# Nanobody against a PsbP C-terminal domain-containing protein (Cytophagales)

The surface covered here is largely apolar, built from a helix rich in phenylalanine, alanine and glycine and from neighbouring strands. Charged residues dot its edges, and a polar loop runs along one side. The target is the PsbP C-terminal domain-containing protein from Cytophagales, possibly one domain of a longer chain. The binder is a nanobody, a single antibody domain that makes contact through its CDR loops and, here, part of its framework.

All structures and outcomes below are computed: each verdict condenses how a predictive model sees the interface, and nothing has been measured at the bench.

Target sequence: MIKIGLLIFLFFNINEEGHKLVKTKITNNITVSIPKELMAMTPEDIALRHPSVRKPIAAFTDPDRVIDFSIKTSATQWPDANIEMSQQFFKAGIYNLYDRVEMIEEGIREIHHKKYIYFEFDSRINGDRRAIGDQEAIVKYSYVLYLVEKNRTLVITFTCPDQMKSEWQETARAVMNSLKIK

Starting binder sequence: EVQLVESGGGLVQPGGSLRLSCAASGRTSGIVAMAWFRQAPGQEREFVAGINLKGGTTLYADSVRGRFTNSRDNSKNTLYLQMNSLRAEDTAVYYCAALVGDRGFGPDPGDFDMYWGQGTLVTVSS

The two are predicted to dock like this:
Amino acid sequence: MIKIGLLIFLFFNINEEGHKLVKTKITNNITVSIPKELMAMTPEDIALRHPSVRKPIAAFTDPDRVIDFSIKTSATQWPDANIEMSQQFFKAGIYNLYDRVEMIEEGIREIHHKKYIYFEFDSRINGDRRAIGDQEAIVKYSYVLYLVEKNRTLVITFTCPDQMKSEWQETARAVMNSLKIK
Amino acid sequence: EVQLVESGGGLVQPGGSLRLSCAASGRTSGIVAMAWFRQAPGQEREFVAGINLKGGTTLYADSVRGRFTNSRDNSKNTLYLQMNSLRAEDTAVYYCAALVGDRGFGPDPGDFDMYWGQGTLVTVSS
């Protein structure tokens, strides 16, 4: 029953569309395909979600404000000759942001003629044990790209709640694979 | 804003030892990792050694593994690099770097900033 249902579902999915991606021109030099379900963040969303003085180049979210996609500039310049060690430095940073990190995949990958450091992972911020019910744990899925170039570093991030991972993981990967940065 | 100040550089003979220090000040609560980089004349800045401040994990470039040791004091605001068995090719300006991130509720790894010190010169020569 379940296996037969799964096979029927897989065959049916060949003829159905998942999240529909819309090719979007972010700047003259950046295009990416964005799911129709996401919309550009308002200035209020940006102020709340990205309080840094460095404003994102692009920021998208869903109507419930639980899925985030952003493209940001870092002011930091990274030595090109040490990309694998920069990967380990960013990895150390990621592991320090959260109480738990489950790394799904990491490495160096090429997307449309540019090399990126990437991390795909699940993360957890524990709730307050003394105040059970006051602060709940935050559990998320994340996909992060770092484009380290001589004059700039770009950071591209997709996040969603863990309970939405099964629905959104393949879409996140497709969005990242659609990225064209000149 | 984070400030990093390196010290301990100098002239040393091949086979000798030096200990570098990096003092961090300012908004240090956001530091999630610290590292040493170095830059020889005419070369790109390269990674030397790093430490994960949460778990204390230490990473080393292959060229220095077994000779250099990262550590930090009990205050956790000062990073040290013990350099032993120094070679001429270790001659460089050594820079301390810190990764700073928002550790608030719902942190975003895309918000890392890196801060650099001004560097300290290490010369290994007869």

Numbering runs sequentially along each chain, not by an antibody scheme. In the starting model, the binder's long CDR3 does most of the work. Its F112 sits against the target's F90, G93, I94 and L97, while its D108 and D111 form salt bridges with the target's K72. CDR1 and the framework residue F37 lie near the target's F89, and framework R45 meets the target's P79.

Each trial applies one or more substitutions to the incumbent, the best design so far. The first incumbent is the starting design.

## 1. Binder positions 103, 109 and 113

The substitutions, all in CDR3, are R to L at position 103, P to A at position 109 and D to E at position 113. R103 lies against the target's L97. P109 touches L97 and V144, and its backbone hydrogen-bonds to Y146. D113 forms a salt bridge with the target's R54.

The predicted affinity of this triple variant trails that of the incumbent, which stays in place.

L103 finds no steady partner. A109 now meets F121, with backbone hydrogen bonds to Y98 and T157, and E113 only grazes S74 and T76. Losing the charge pair with R54 may contribute, but the three substitutions can't be separated.

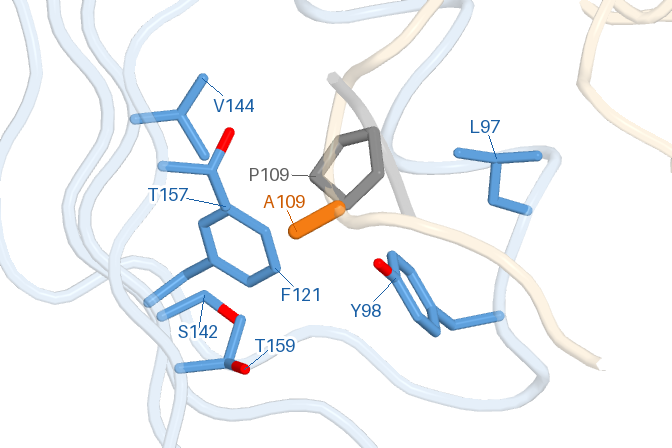
P to A at binder position 109, near the target's L97, F121 and V144 (old side chain gray, new one orange, target residues blue). Each close-up shows one of several predicted models, with close polar atoms joined by dashes; a bond that most other predictions lack is treated as absent in the text.

## 2. Binder positions 107 and 110

Here P becomes R at position 107 and G becomes H at position 110, both in CDR3. P107 rests on the target's L97, Y98 and I125; G110 makes only light contact with K72, V155 and T157.

Engagement of the target by this variant is predicted to persist about unchanged. The incumbent stays.

R107 has little more than a brush with R49, a residue of like charge. H110 hydrogen-bonds to Y98, touches F121 and V144, and its backbone bonds to Y146. Elsewhere, the binder's D111 loses its salt bridge with K72. Gains and losses may simply offset each other.

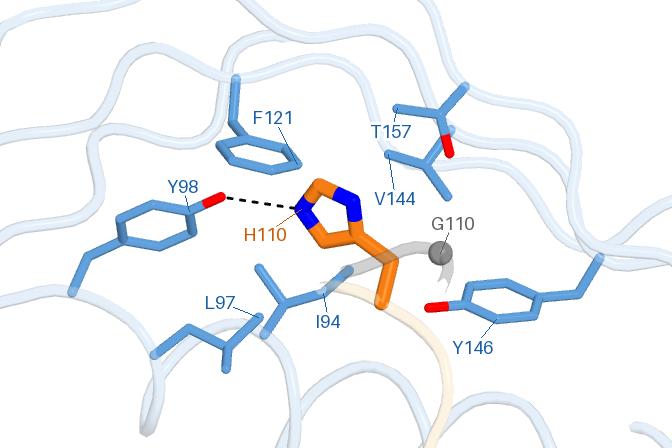
G to H at binder position 110, shown with the target's Y98, F121, V144 and Y146.

## 3. Binder positions 107, 112 and 113

This trial combines P to G at position 107, F to I at position 112 and D to E at position 113. The old residues are P107 on the target's L97, Y98 and I125; F112 on F90, G93, I94 and L97; and D113, paired with R54.

One would expect the variant, compared with the incumbent, to bind the target more tightly. It becomes the new incumbent, carrying all three substitutions.

The pose shifts. G107 offers a backbone hydrogen bond to K140, and I112 keeps G93, I94 and L97 but gives up F90. E113 holds the salt bridge with R54 and adds a hydrogen bond to the backbone of A75. The longer acid's extra reach may help, though no single substitution can claim the gain.

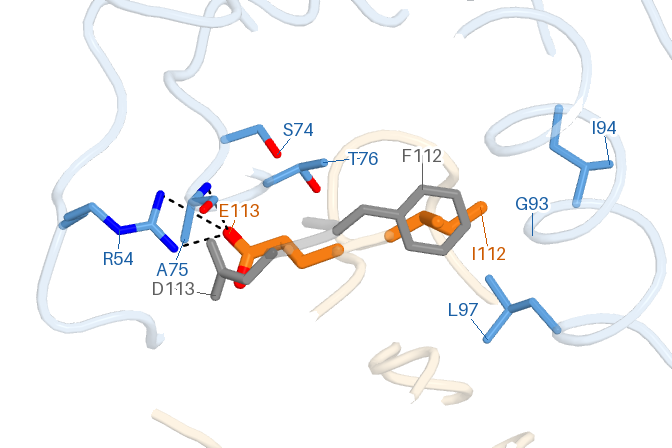
F to I at binder position 112 and D to E at 113, near the target's R54, A75, G93, I94 and L97.

## 4. Binder position 110

The single substitution is G to F at position 110 in CDR3, where glycine lightly touches the target's K72, V155 and T157.

It is G to F at position 110 whose consequences are reported here: predicted binding worsens by a large margin. The incumbent stays.

F110 has only a faint contact with K72, and the pose shifts. The binder's R103 loses its salt bridge with the target's D99, and L99 leaves G93. A likely reason is that a bulky apolar ring arrives without an apolar partner to repay it.

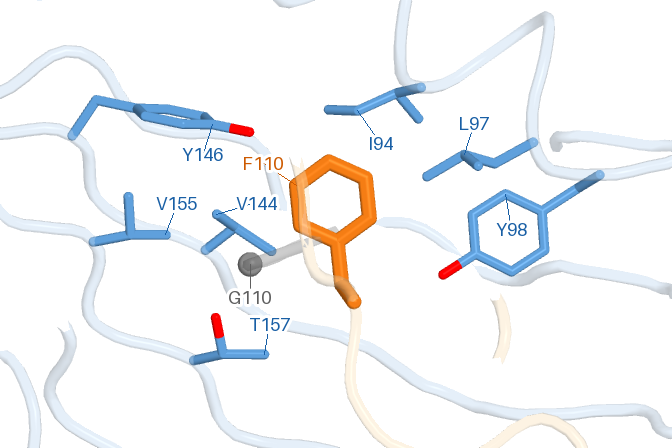
G to F at binder position 110, with the target's L97, V144, V155 and T157 among the residues drawn.

## 5. Binder positions 101 and 105

Two CDR3 substitutions come together: G to M at position 101 and F to W at position 105. G101 just reaches the target's L97. F105 lies on L48 and R49, with a backbone hydrogen bond to K140.

The predicted effect on binding, judged against the incumbent, is a reduction. The incumbent stays.

M101 gains contact with G93, I94 and L97. W105 keeps L48 and R49 but loses the bond to K140, and the pose shifts again. These contacts don't clearly explain the result; the added bulk may disturb the loop.

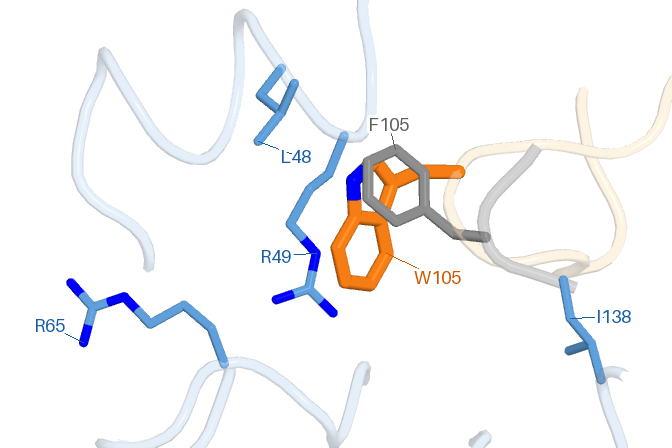
F to W at binder position 105, near the target's L48 and R49.

## 6. Binder positions 101 and 109

The substitutions are G to A at position 101 and P to M at position 109. G101 makes slight contact with the target's L97, while P109 touches F121, V144 and T157 and hydrogen-bonds through its backbone to Y146.

The predicted affinity of this pair exceeds that of the incumbent. Both substitutions are carried forward in the new incumbent.

A101 settles against L97. M109 gives up F121 and the bond to Y146, but now reaches I94 and L97 as well as V144 and T157. A long, flexible, apolar side chain plausibly suits these largely apolar neighbours, although the pair doesn't show which substitution matters more.

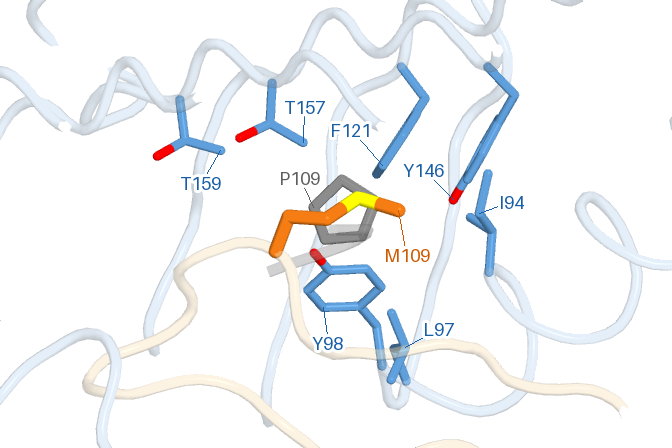
P to M at binder position 109, with the target's I94, L97 and T157 among the residues drawn.

## 7. Binder position 108

D becomes E at position 108 in CDR3. D108 forms salt bridges with the target's R49 and K140, while lying close to D68, which has the same charge.

Engagement of the target by this variant is predicted to wane. The incumbent stays.

E108 keeps both salt bridges and adds further contact with R49. Around it, however, the binder's R103 loses its salt bridge with D99, and R45 leaves P79. The longer acid seems to bring no new charge partner to make up for these losses.

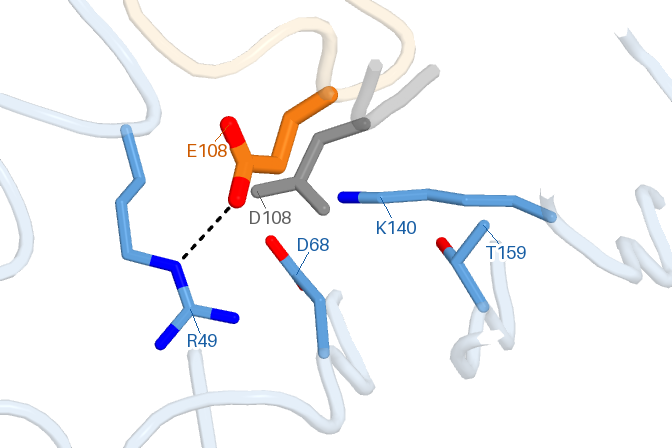
D to E at binder position 108, near the target's R49, D68 and K140.

## 8. Binder positions 99 and 109

This pair is L to S at position 99 and M to I at position 109. L99 sits on the target's A92 and G93; M109 covers I94, L97, V144 and T157.

One would expect the variant, compared with the incumbent, to bind the target more weakly. The incumbent stays.

S99 has only a glancing contact with F89. I109 shifts towards F121, S142 and T159, keeping V144 and T157 but losing I94 and L97. A small polar serine is probably a poor match for an apolar surface, but the effects of the two substitutions remain entangled.

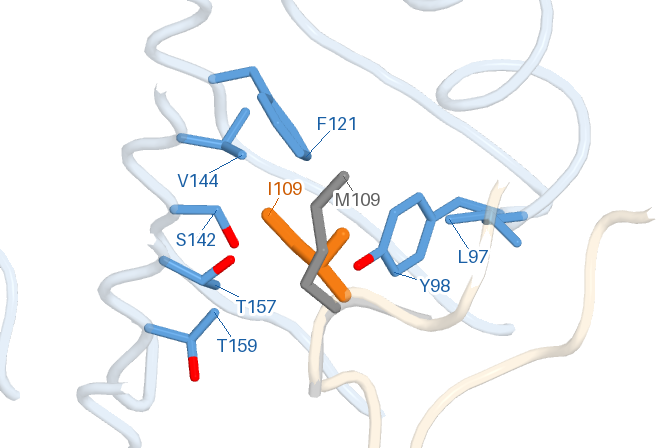
M to I at binder position 109, with the target's L97, F121, V144 and T159 among the residues drawn.

## 9. Binder position 33

The substitution is A to V at position 33 in CDR1. A33 has no steady contact with the target in the incumbent.

It is A to V at position 33 whose consequences are reported here: predicted binding improves. The variant becomes the new incumbent.

V33 itself only skims the target's F89 and A92. Nearby, the binder's A35 now rests on F89, and F47 on M85 and F89. A little more apolar bulk may favour this apolar patch, partly through its neighbours.

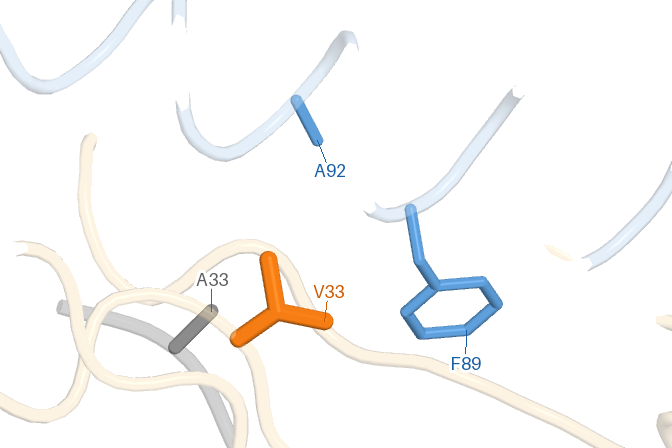
A to V at binder position 33, beside the target's F89 and A92.

## 10. Binder position 109

M becomes W at position 109. The methionine lies on the target's I94, L97, V144 and T157.

The predicted effect on binding, judged against the incumbent, is a reduction. The incumbent stays.

W109 keeps all those neighbours and adds F121, Y146 and V155. Yet the binder's L99 loses F89, and E113 loses its contacts with S74. The large ring system may gain local contact at the expense of the surrounding fit.

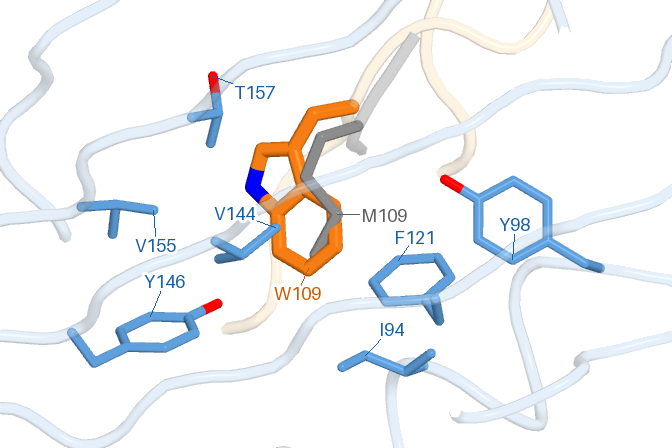
M to W at binder position 109, with the target's I94, F121, V144 and V155 among the residues drawn.

## 11. Binder positions 103, 107 and 115

Three CDR3 substitutions are combined: R to S at position 103, G to V at 107 and Y to F at 115. R103 forms a salt bridge with the target's D99, hydrogen-bonds to the backbone of L97 and touches I125. G107 lies loosely among Y98, I125, I138, K140 and T159, and Y115 meets T76.

The predicted affinity of this variant trails that of the incumbent by a wide margin. The incumbent stays.

S103 retains only a trace of contact with L97, V107 rests on Y98, and F115 has no steady partner. Short, uncharged serine can't replace arginine's charge pairing with D99, a plausible part of the loss, but the trial doesn't isolate it.

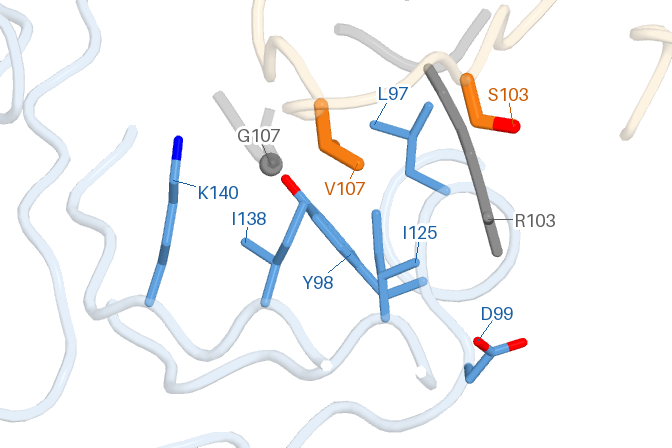
R to S at binder position 103 and G to V at 107, near the target's L97, Y98, D99 and I125.

## 12. Binder positions 103, 106 and 107

The substitutions are R to W at position 103, G to E at 106 and G to W at 107. R103 has the D99 and L97 contacts just described, G106 makes a backbone hydrogen bond to the target's K140, and G107 has only light contacts.

Engagement of the target by this variant is predicted to wane. The incumbent stays.

W103 lies on L97 and R129. E106 keeps the bond to K140 and touches I138, while W107 reaches V66, I138 and P161. Despite these new contacts, D99 loses its charge partner, which may matter; the three effects can't be told apart.

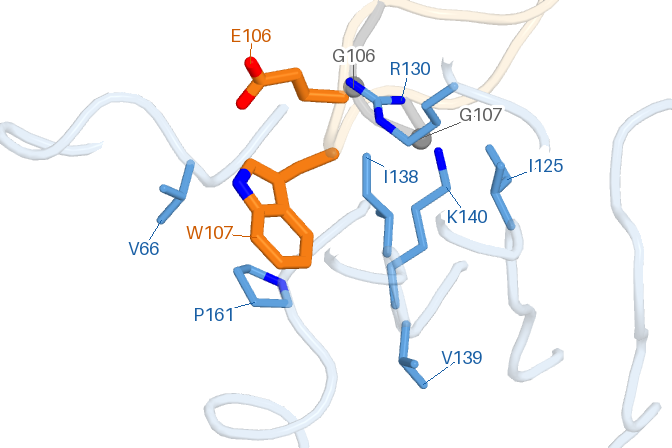
G to E at binder position 106 and G to W at 107, near the target's V66, I138, K140 and P161.

## 13. Binder position 99

L becomes F at position 99 in CDR3. The leucine sits against the target's F89 and A92.

One would expect the variant, compared with the incumbent, to bind the target more weakly. The incumbent stays.

F99 keeps F89 and gains W78 but loses A92. Among its neighbours in the binder, A35 leaves F89, F37 leaves M85, and Q39 loses its hydrogen bond to D80. The larger ring may be harder to accommodate than leucine, even beside aromatic residues.

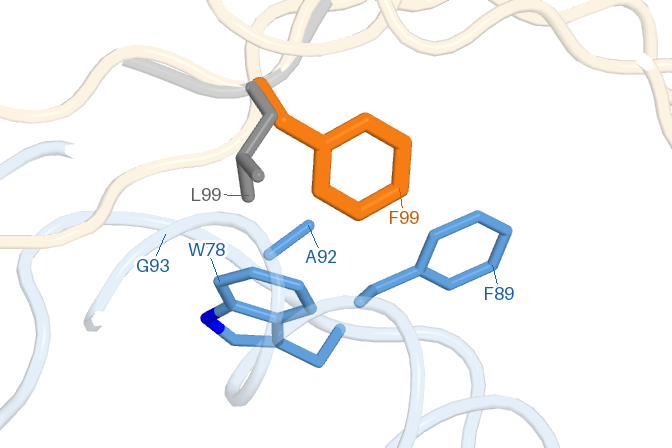
L to F at binder position 99, near the target's W78, F89 and A92.

## 14. Binder position 109

M becomes P at position 109, restoring the starting residue there. The methionine touches the target's I94, L97, V144 and T157.

It is M to P at position 109 whose consequences are reported here: predicted binding worsens. The incumbent stays.

P109 keeps L97 and V144 and regains a backbone hydrogen bond to Y146, but loses I94 and T157. The binder's D108 also loses its salt bridges with R49 and K140. Proline's shorter reach probably suits this site less well than methionine's.

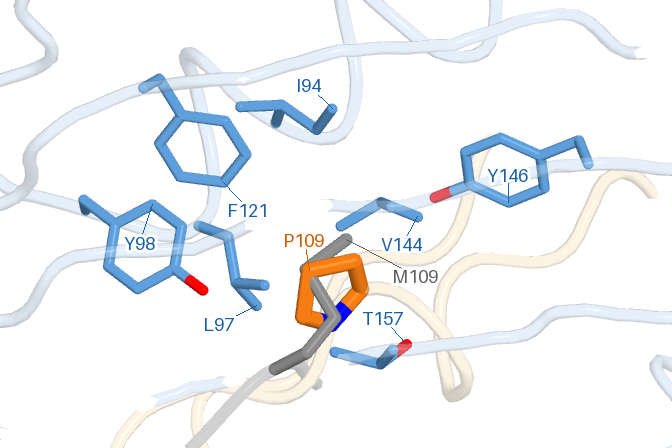
M to P at binder position 109, with the target's I94, L97, V144 and Y146 among the residues drawn.

## 15. Binder positions 99 and 115

L to F at position 99 returns, now alongside Y to H at position 115. L99 lies on the target's F89 and A92, and Y115 on T76.

The predicted effect on binding, judged against the incumbent, is a reduction. The incumbent stays.

F99 again meets W78 and F89, while H115 has no steady partner. The binder's E44 gains a salt bridge with K150 but leaves N82. Since L to F is also unfavourable alone, it probably contributes here; the share due to histidine is unknown.

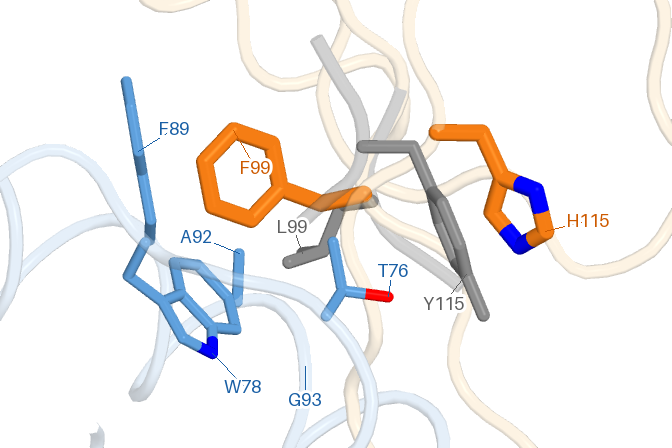
L to F at binder position 99 and Y to H at 115, near the target's T76, W78, F89 and A92.

## 16. Binder position 107

G becomes P at position 107, again restoring a starting residue. The glycine has only light contacts with the target's Y98, I125, I138, K140 and T159.

The predicted affinity of this variant trails that of the incumbent, which stays in place.

P107 makes a backbone hydrogen bond to K140. Nearby, the binder's F105 leaves L48 and R49 for P51. Rigid proline may hold the loop less favourably than flexible glycine.

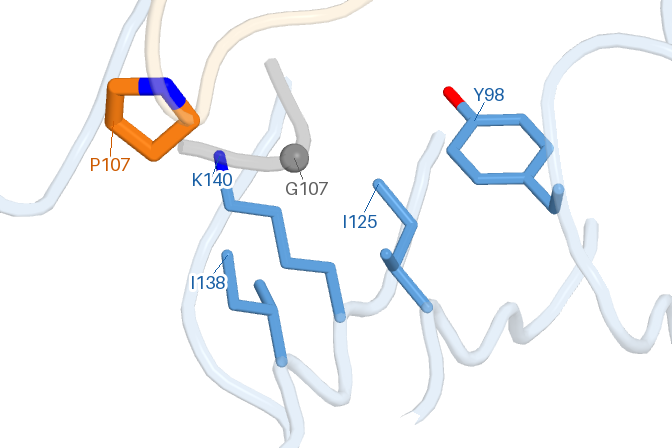
G to P at binder position 107, near the target's Y98, I125, I138 and K140.

## The overall best design

The best design is the variant from trial 9, predicted to bind far better than the start. It carries V33, A101, G107, M109, I112 and E113.

Final binder sequence: EVQLVESGGGLVQPGGSLRLSCAASGRTSGIVVMAWFRQAPGQEREFVAGINLKGGTTLYADSVRGRFTNSRDNSKNTLYLQMNSLRAEDTAVYYCAALVADRGFGGDMGDIEMYWGQGTLVTVSS

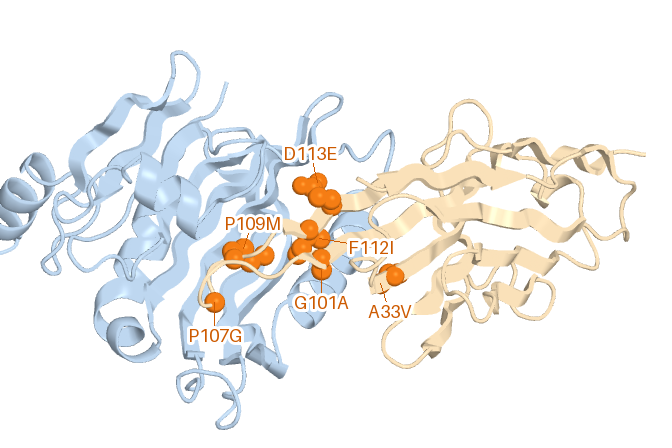
The whole final complex, with the target pale blue, the binder pale orange and the side chains that differ from the start shown as orange spheres.

## What this target wants from a binder

The predictions favor a CDR3 with modest apolar side chains facing the target's helix. At position 99, leucine suits F89 and A92; phenylalanine does worse alone, and serine does worse in company. At 109, methionine spans I94, L97, V144 and T157 better than proline or tryptophan, each tested alone; isoleucine also falls short, but in a pair. Valine at 33 is favored on its own evidence.

Charge matters at the edges. Aspartate at 108, facing R49 and K140, is preferred to glutamate. Arginine at 103 pairs with D99, and every variant replacing it does worse, though always alongside other substitutions. Glutamate at 113 can engage the loop around S74 to T76, but it appears in both a favorable and an unfavorable combination, so its value depends on context. Alanine at 101 and isoleucine at 112 also arrive in favorable groups, without separate proof.

Bulk is best added sparingly. Glycine at 107 is preferred to proline, and phenylalanine at 110 is strongly disfavored, although histidine there is tolerated alongside arginine at 107. New contacts alone are a poor guide: tryptophan at 109 gains several and is still predicted to bind less well.